# Fitting an antibody to a charged and greasy patch on a PIN-like protein

How do you grip a surface that is both oily and charged? This site on a DUF5615 family PIN-like protein from Pseudomonadota mixes leucines and phenylalanines with arginines and acidic residues. Covering the nonpolar groups means pushing water away from their charged neighbours, which then need something in return.

The binder is an antibody Fv with a heavy chain (HC) and a light chain (LC). All structures here are computer models, and the binding outcomes are predicted from them, not measured.

Target sequence: MKPPLLVNENFPAPALKRLRAAGFDVVAVTENMPGASDRVVLERARELGRWLVTFDRDYGELVFLHELQPPPAIVFIRQAPVPPDAPAEWLTSLLSDPALQAGYFITLGSKTIRRRALPQVA

Starting Fv: VH: EVQLQQSGAEIVRSGASVKLSCAASGFDVTENVMHWVKQRPEQGLEWIGWIFDLIDKTAYAPKFQGKATMTADTSSNTAYLQLSRLTSEDTAVYFCNGAQIDPSGALMRYWGQGTTLTVSS VL: DVLMTQTPLSLPVSLGDQASISCRSSQSLLNSYGITLLEWYLQKPGQSPKLLIYKVSNRASGVPDRFSGSGSGTDFTLKISRVEAEDLGVYYCFQSSSSSFTFGGGTKLEIK

The two are predicted to dock like this:
């Protein structure tokens, strides 16, 4: 599947380029809202209906402890982006899974993929 | 149903370390926020910290930094609290608490039964 | 650290009375995300604490509607409209709006 993505500020430019070349619709914080706080990034991803992709663990804290309204999904990458374009491969592989659906906080590690349902706030 | 089963009472010498456990069923300790709370005899509740293994993050109250270390183990579905350099001030009941926000947005909190730690001189 | 001050320390009541417990924080509990994370707990002797109220005014699952929470900023109140024997124990407020979470000192609800 190819959901619309929002990638956080420290997402590597080579990976962003590779994702776009693969046909993903990607909004980048570095291009559209540089320096935005985590709250603003989270709210924007929700407003735009985009899956948030980040290396920052603080987004999990925001939605699970601080109860901010989540975007359709959050992908938390727990691997160093080496080489810099590797996250494009990781995301392409993750998103090719036909069982994957919106509504999850996804931890994408080097050996494991973990999922937890995002809270709904009515 | 969710249950948090804590390890049995401990008597430990001053200056030693101890590791308390909180084993879960019906609840994944690595996918949910786990809290630890201290209650000294006939006193109130003190928050020690939380661990959220899913995001690889912990937070500690300032007075427990350097005293407490929280860990979680996926294979045993168990959260741990290690206390170092024990003194009589560490004599207390220690509770674990698991927190979830359900699909409707309601907060759920599940408590262990508590572990009594007695620090002897 | 956010200091949480509860009053009174002890609240003697007759069954059927209304009870009111105050919690005051040393700084606003409205966090930078626009959310107030203030909870109320009841602890009965020999038991673990039990969540009553979260986010100031939301009752936890299975909590009777005679319990209500209110307040904002630094001042919060738990009310019990008609005290029953099962309501006796120690009540704690708890904040998780700051980086270090804190409990109030407790209020013992007891029969006069």

Numbering runs sequentially along each chain. Binder residues carry HC or LC, and unprefixed residues belong to the target.

At the start, CDR-H2 covers F64, L65, F76 and F105 and pairs with the charges around them. CDR-H1 hydrogen-bonds to R114 and R116, CDR-H3 rests on E67 and P119, and CDR-L1 lies over R39 and L68. Each variant is built on, and compared with, the best design so far: the baseline.

## HC Q100→F

What's the verdict on HC Q100→F?

Result: Favourable. Predicted binding improves.

In CDR-H3, HC Q100 only grazes R116, whereas phenylalanine packs against it. Arginine offers a flat, charged head and a hydrocarbon stem, both good company for an aromatic ring, which probably explains the gain. The swap joins the baseline.

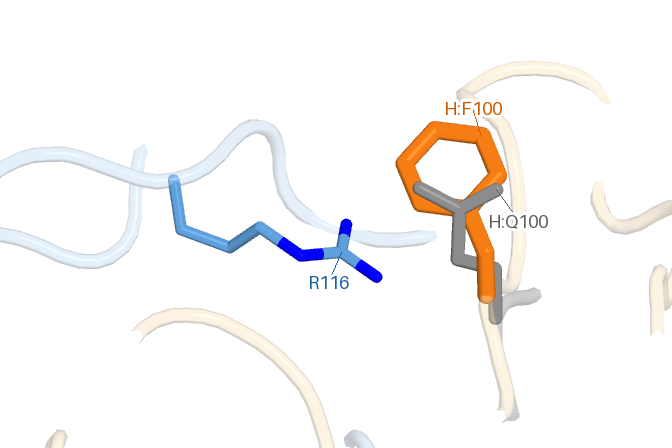
HC Q100→F beside target R116, with the old side chain in gray, the new one in orange and the target in blue. Here and below, any dashes link polar atoms that lie close in one sampled model; the discussion ignores those that don't recur across predictions.

## HC N32→D

Tighter or looser binding after HC N32→D?

Result: Looser, the prediction says.

In CDR-H1, HC N32 hydrogen-bonds to R116, and aspartate turns that into a salt bridge. It sounds like an upgrade, but a charge is costlier to pull out of water than a neutral amide, and the bridge may not repay that cost. Asparagine stays.

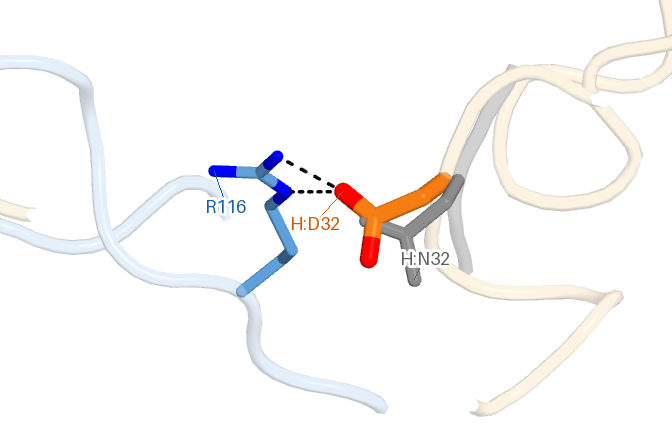
HC N32→D next to target R116.

## HC A99→K + HC I101→L

Does HC A99→K + HC I101→L damage the interface?

Result: No, predicted binding improves greatly.

HC A99 has no lasting contact with the target. Lysine reaches out from CDR-H3 to form a salt bridge with E67 and a hydrogen bond to the backbone of L65, at the end of a helix, where carbonyls tend to welcome a positive charge.

HC L101 keeps isoleucine's packing on E67 and P119, adds F64, and hydrogen-bonds through its backbone to R116. LC I35 loses touch with E67. Both swaps plausibly help, though their shares can't be separated, and both carry forward.

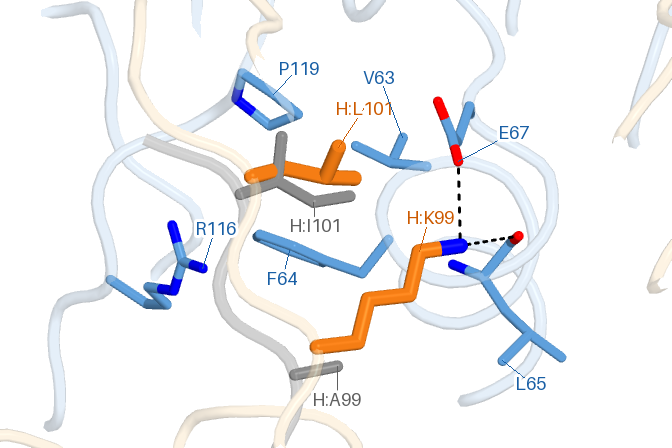
HC A99→K + HC I101→L among target F64, L65, E67, R116 and P119.

## HC P103→V

What's the verdict on HC P103→V?

Result: Favourable, with stronger binding expected.

HC P103 in CDR-H3 makes a backbone-to-backbone hydrogen bond with Q120. Valine extends this pairing to V121. Proline lacks an amide hydrogen and restricts the chain, so replacing it may let the loop lie better along the target's tail.

Elsewhere, HC E31 now packs on R116 and LC K55 bonds to Q120, while LC S32 loses a backbone bond to R39. Valine enters the baseline.

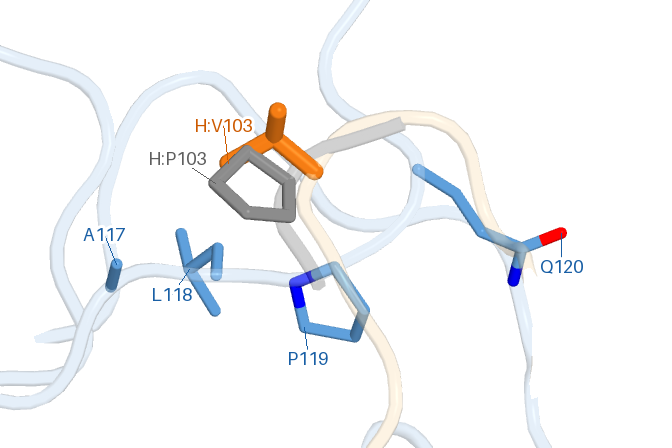
HC P103→V alongside target A117, L118, P119 and Q120.

## HC D102→W + HC G105→L

Tighter or looser after HC D102→W + HC G105→L?

Result: Much looser, by prediction.

In the baseline's CDR-H3, HC D102 pairs backbones with Q120 and HC G105 brushes the same residue. With both enlarged, the model can't place the binder reliably, so there are no new contacts to read. Crowding or a distorted loop is a reasonable guess. Neither swap is kept.

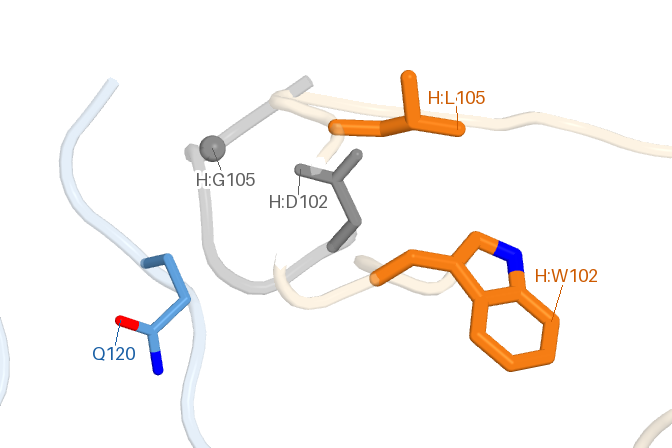
HC D102→W + HC G105→L near target Q120.

## HC N32→W + HC D56→E

Is HC N32→W + HC D56→E harmful to the interface?

Result: Yes, binding likely suffers badly.

Tryptophan gives up the HC N32 hydrogen bond to R116 and finds no stable replacement. In CDR-H2, HC D56 forms salt bridges with both R57 and R78. The longer glutamate keeps the R78 bridge, packs there and retains the backbone bond to R57, but loses the R57 bridge.

Hydrogen bonds to R114, Q120 and V121 also disappear, although LC S32 regains R39. Either swap could be responsible, and both are dropped.

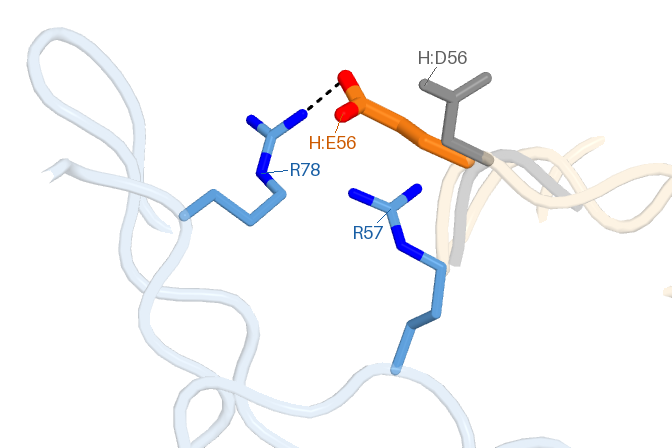
HC D56→E with target R57 and R78.

## LC Y33→F

What's the verdict on LC Y33→F?

Result: Neutral. Predicted binding is about the same.

LC Y33 in CDR-L1 packs on R39, L62, H66 and L68. Without the hydroxyl, the ring still touches R39 and L68, suggesting that the hydroxyl and the other contacts add little. The baseline keeps tyrosine.

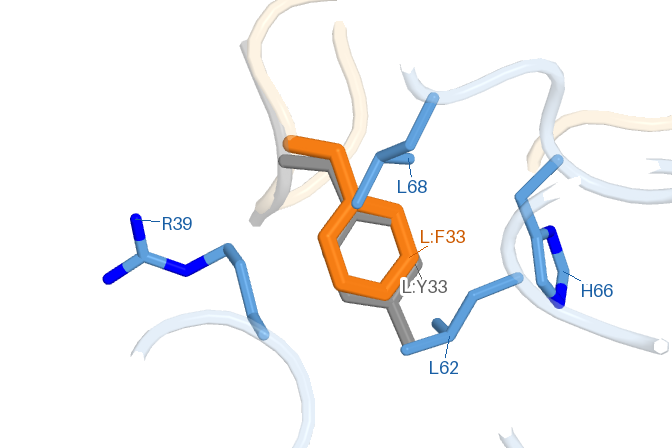
LC Y33→F among target R39, L62, H66 and L68.

## HC E31→L + LC S32→D

Tighter or looser with HC E31→L + LC S32→D?

Result: Tighter, according to the model.

HC E31 in CDR-H1 packs on R116 and bonds to it through the backbone, yet leucine only skims R114, R115 and R116. In CDR-L1, serine and aspartate alike hardly reach R39. Meanwhile, HC K99 gains a hydrogen bond to the backbone of F64, and HC V103 loses its bond to V121.

These contacts don't readily explain the improvement. Both swaps go into the baseline.

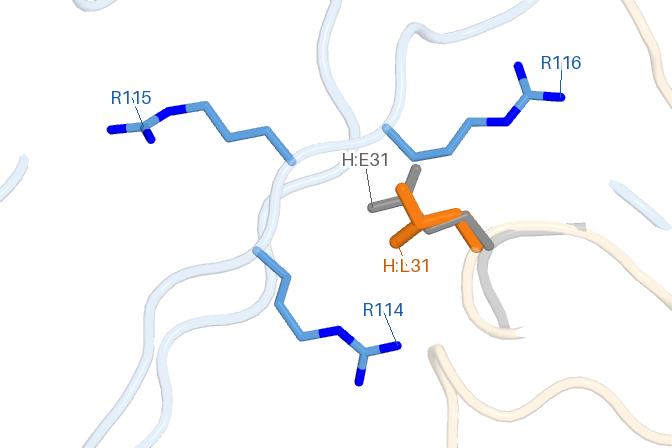
HC E31→L beside target R114, R115 and R116.

## HC I55→F + LC I35→L

Would HC I55→F + LC I35→L hurt the interface?

Result: Yes, a large loss of binding is predicted.

HC I55 in CDR-H2 nestles against G60, E61, F76 and F105. Phenylalanine trades packing on E61 for R57 and F64, but its neighbours lose out: HC D53 drops its salt bridge to R114, and HC L54 leaves F105. In CDR-L1, the swap at LC 35 moves the contact from L68 to E67.

Despite some new contacts elsewhere, the ring may be too large for its pocket, though the LC swap could contribute too. Both isoleucines stay.

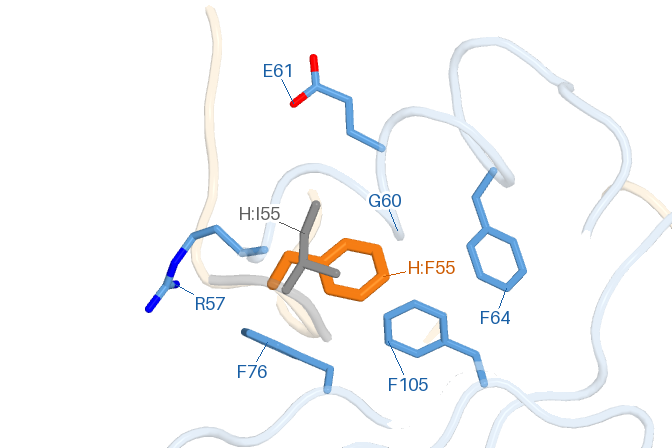
HC I55→F amid target R57, G60, E61, F64, F76 and F105.

## HC D53→K + LC Y33→E

What's the verdict on HC D53→K + LC Y33→E?

Result: Strongly unfavourable, with much weaker predicted binding.

HC D53 in CDR-H2 forms a salt bridge with R114. Lysine breaks it and merely grazes R78, bringing positive charge into arginine territory. Glutamate at LC 33 keeps L68, loses the ring's packing on R39 and L62, and sits near the like-charged E43.

HC D28 picks up a bridge to R114, but HC D56 loses its bridge to R57. Repulsion on both chains is a plausible cause, and the baseline stands.

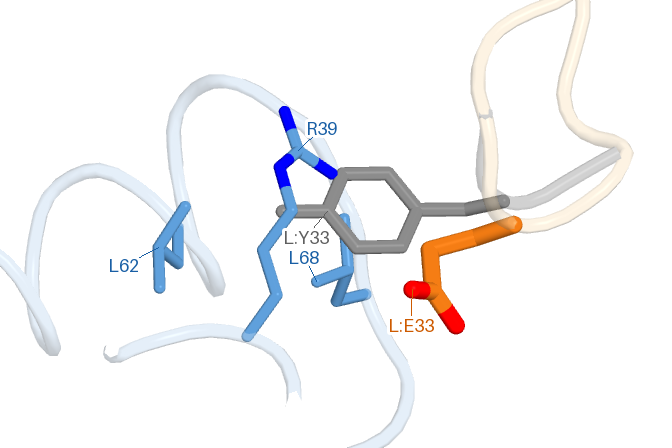
LC Y33→E with target R39, L62 and L68.

## HC D53→G + HC L54→Y

Tighter or looser after HC D53→G + HC L54→Y?

Result: Looser, as modelled.

In CDR-H2, HC L54 packs on F105, T107, R114 and R116. Tyrosine keeps these, adds R115, and hydrogen-bonds to R78, T107 and the nearby target backbone. Glycine, however, forfeits the R114 salt bridge, and HC D56 again loses its bridge to R57.

The extra contacts apparently can't offset the lost charge pairs or a floppier loop. Tyrosine is untested alone, and neither swap is retained.

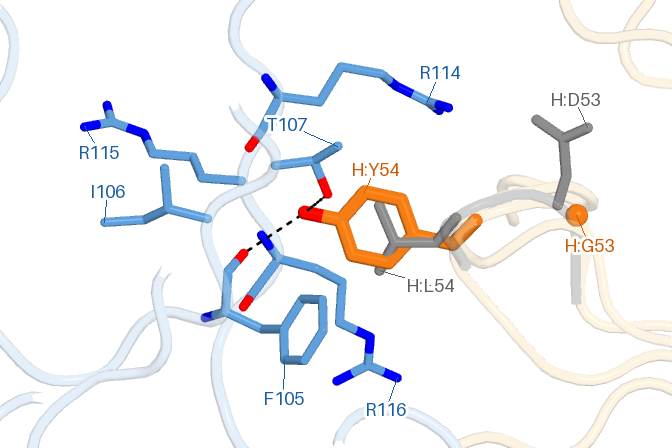
HC D53→G + HC L54→Y by target F105, T107, R114, R115 and R116.

## HC I55→P + HC D56→S

Does HC I55→P + HC D56→S weaken the interface?

Result: Yes, binding is expected to fall sharply.

Proline touches only R57, abandoning isoleucine's pocket and its backbone hydrogen bond. Serine keeps its own backbone bond to R57 but can't replace aspartate's salt bridges with R57 and R78. CDR-H2 thus loses nonpolar packing and charge pairing together, which probably accounts for the drop. The baseline is unchanged.

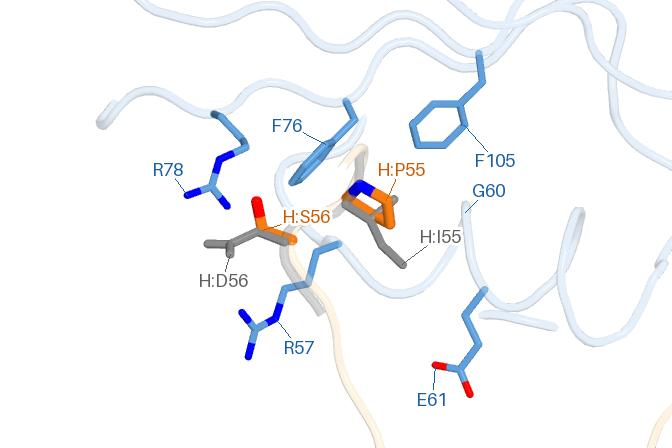
HC I55→P + HC D56→S facing target R57, G60, E61, F76, R78 and F105.

## HC V33→A + LC D32→Q

What's the verdict on HC V33→A + LC D32→Q?

Result: Unfavourable. Computed binding is far weaker.

HC V33 in CDR-H1 packs on L65, and so does alanine, with less surface to offer. Glutamine at LC 32 gains a backbone bond to R39 but removes a negative charge near it. HC I55 loses its backbone bond to R57, while a few contacts appear elsewhere.

Thinner cover over L65 may matter, but the contacts don't explain so large a loss. Both swaps are discarded.

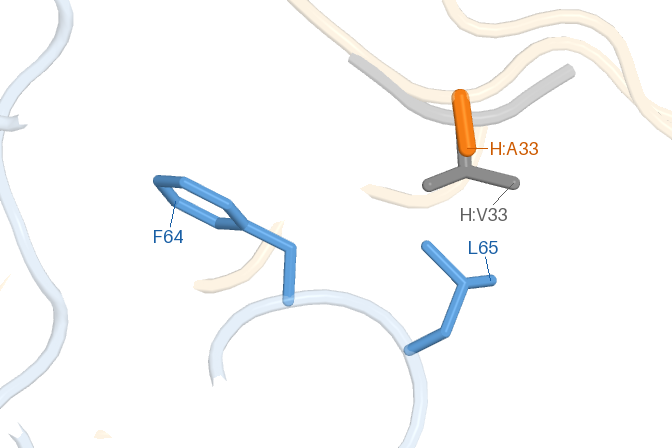
HC V33→A near target F64 and L65.

## HC T30→R + LC D32→Y

Tighter or looser with HC T30→R + LC D32→Y?

Result: Predicted to be looser.

HC T30 in CDR-H1 hydrogen-bonds to R114 through both backbone and side chain. Arginine keeps the backbone bond but replaces the other with packing between like charges. Tyrosine at LC 32 packs on R39, which aspartate scarcely touches. Both swaps make the binder more positive beside an arginine, which may outweigh the added packing. Neither carries forward.

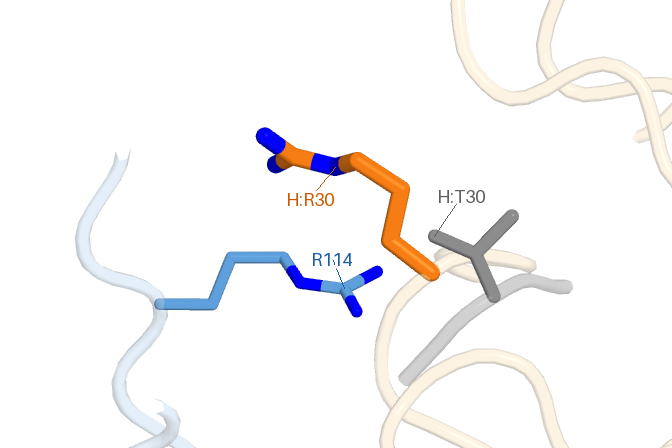
HC T30→R next to target R114.

## The best design overall

The best design carries HC E31→L + HC A99→K + HC Q100→F + HC I101→L + HC P103→V + LC S32→D. Its interface is modelled confidently, and its predicted binding is far better than the starting Fv's.

Final Fv: VH: EVQLQQSGAEIVRSGASVKLSCAASGFDVTLNVMHWVKQRPEQGLEWIGWIFDLIDKTAYAPKFQGKATMTADTSSNTAYLQLSRLTSEDTAVYFCNGKFLDVSGALMRYWGQGTTLTVSS VL: DVLMTQTPLSLPVSLGDQASISCRSSQSLLNDYGITLLEWYLQKPGQSPKLLIYKVSNRASGVPDRFSGSGSGTDFTLKISRVEAEDLGVYYCFQSSSSSFTFGGGTKLEIK

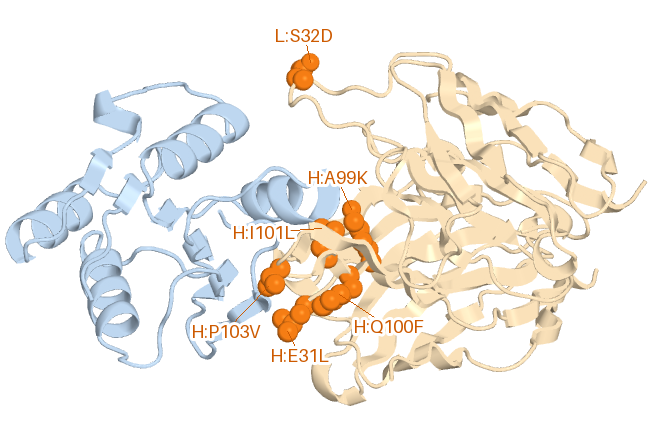
The whole final complex, with the target in pale blue, the binder in pale orange and the changed side chains as orange spheres.

## What this target wants

The predictions favour keeping CDR-H2 as the core. HC W50 and HC F52 cover L65 and F64, with HC V33 also on L65, while medium-sized aliphatic side chains at HC 54 and HC 55 fit around F76 and F105. Aspartates at HC 53 and HC 56 answer R114, R57 and R78, and HC K57 pairs with D58 and E61.

In CDR-H3, they favour lysine at HC 99 for E67 together with leucine at HC 101, an aromatic ring at HC 100 against R116, and valine over proline at HC 103 for backbone pairing with the tail. Small, neutral hydrogen-bonders suit HC 30 and HC 32, and either tyrosine or phenylalanine serves at LC 33.

Much of the evidence on what to avoid comes from paired swaps, but it points away from like charges near the arginines or E43, added bulk at HC 102 and HC 105, a ring or proline at HC 55, and loss of the CDR-H2 aspartates. Even a new salt bridge, as at HC 32, can leave predicted binding weaker.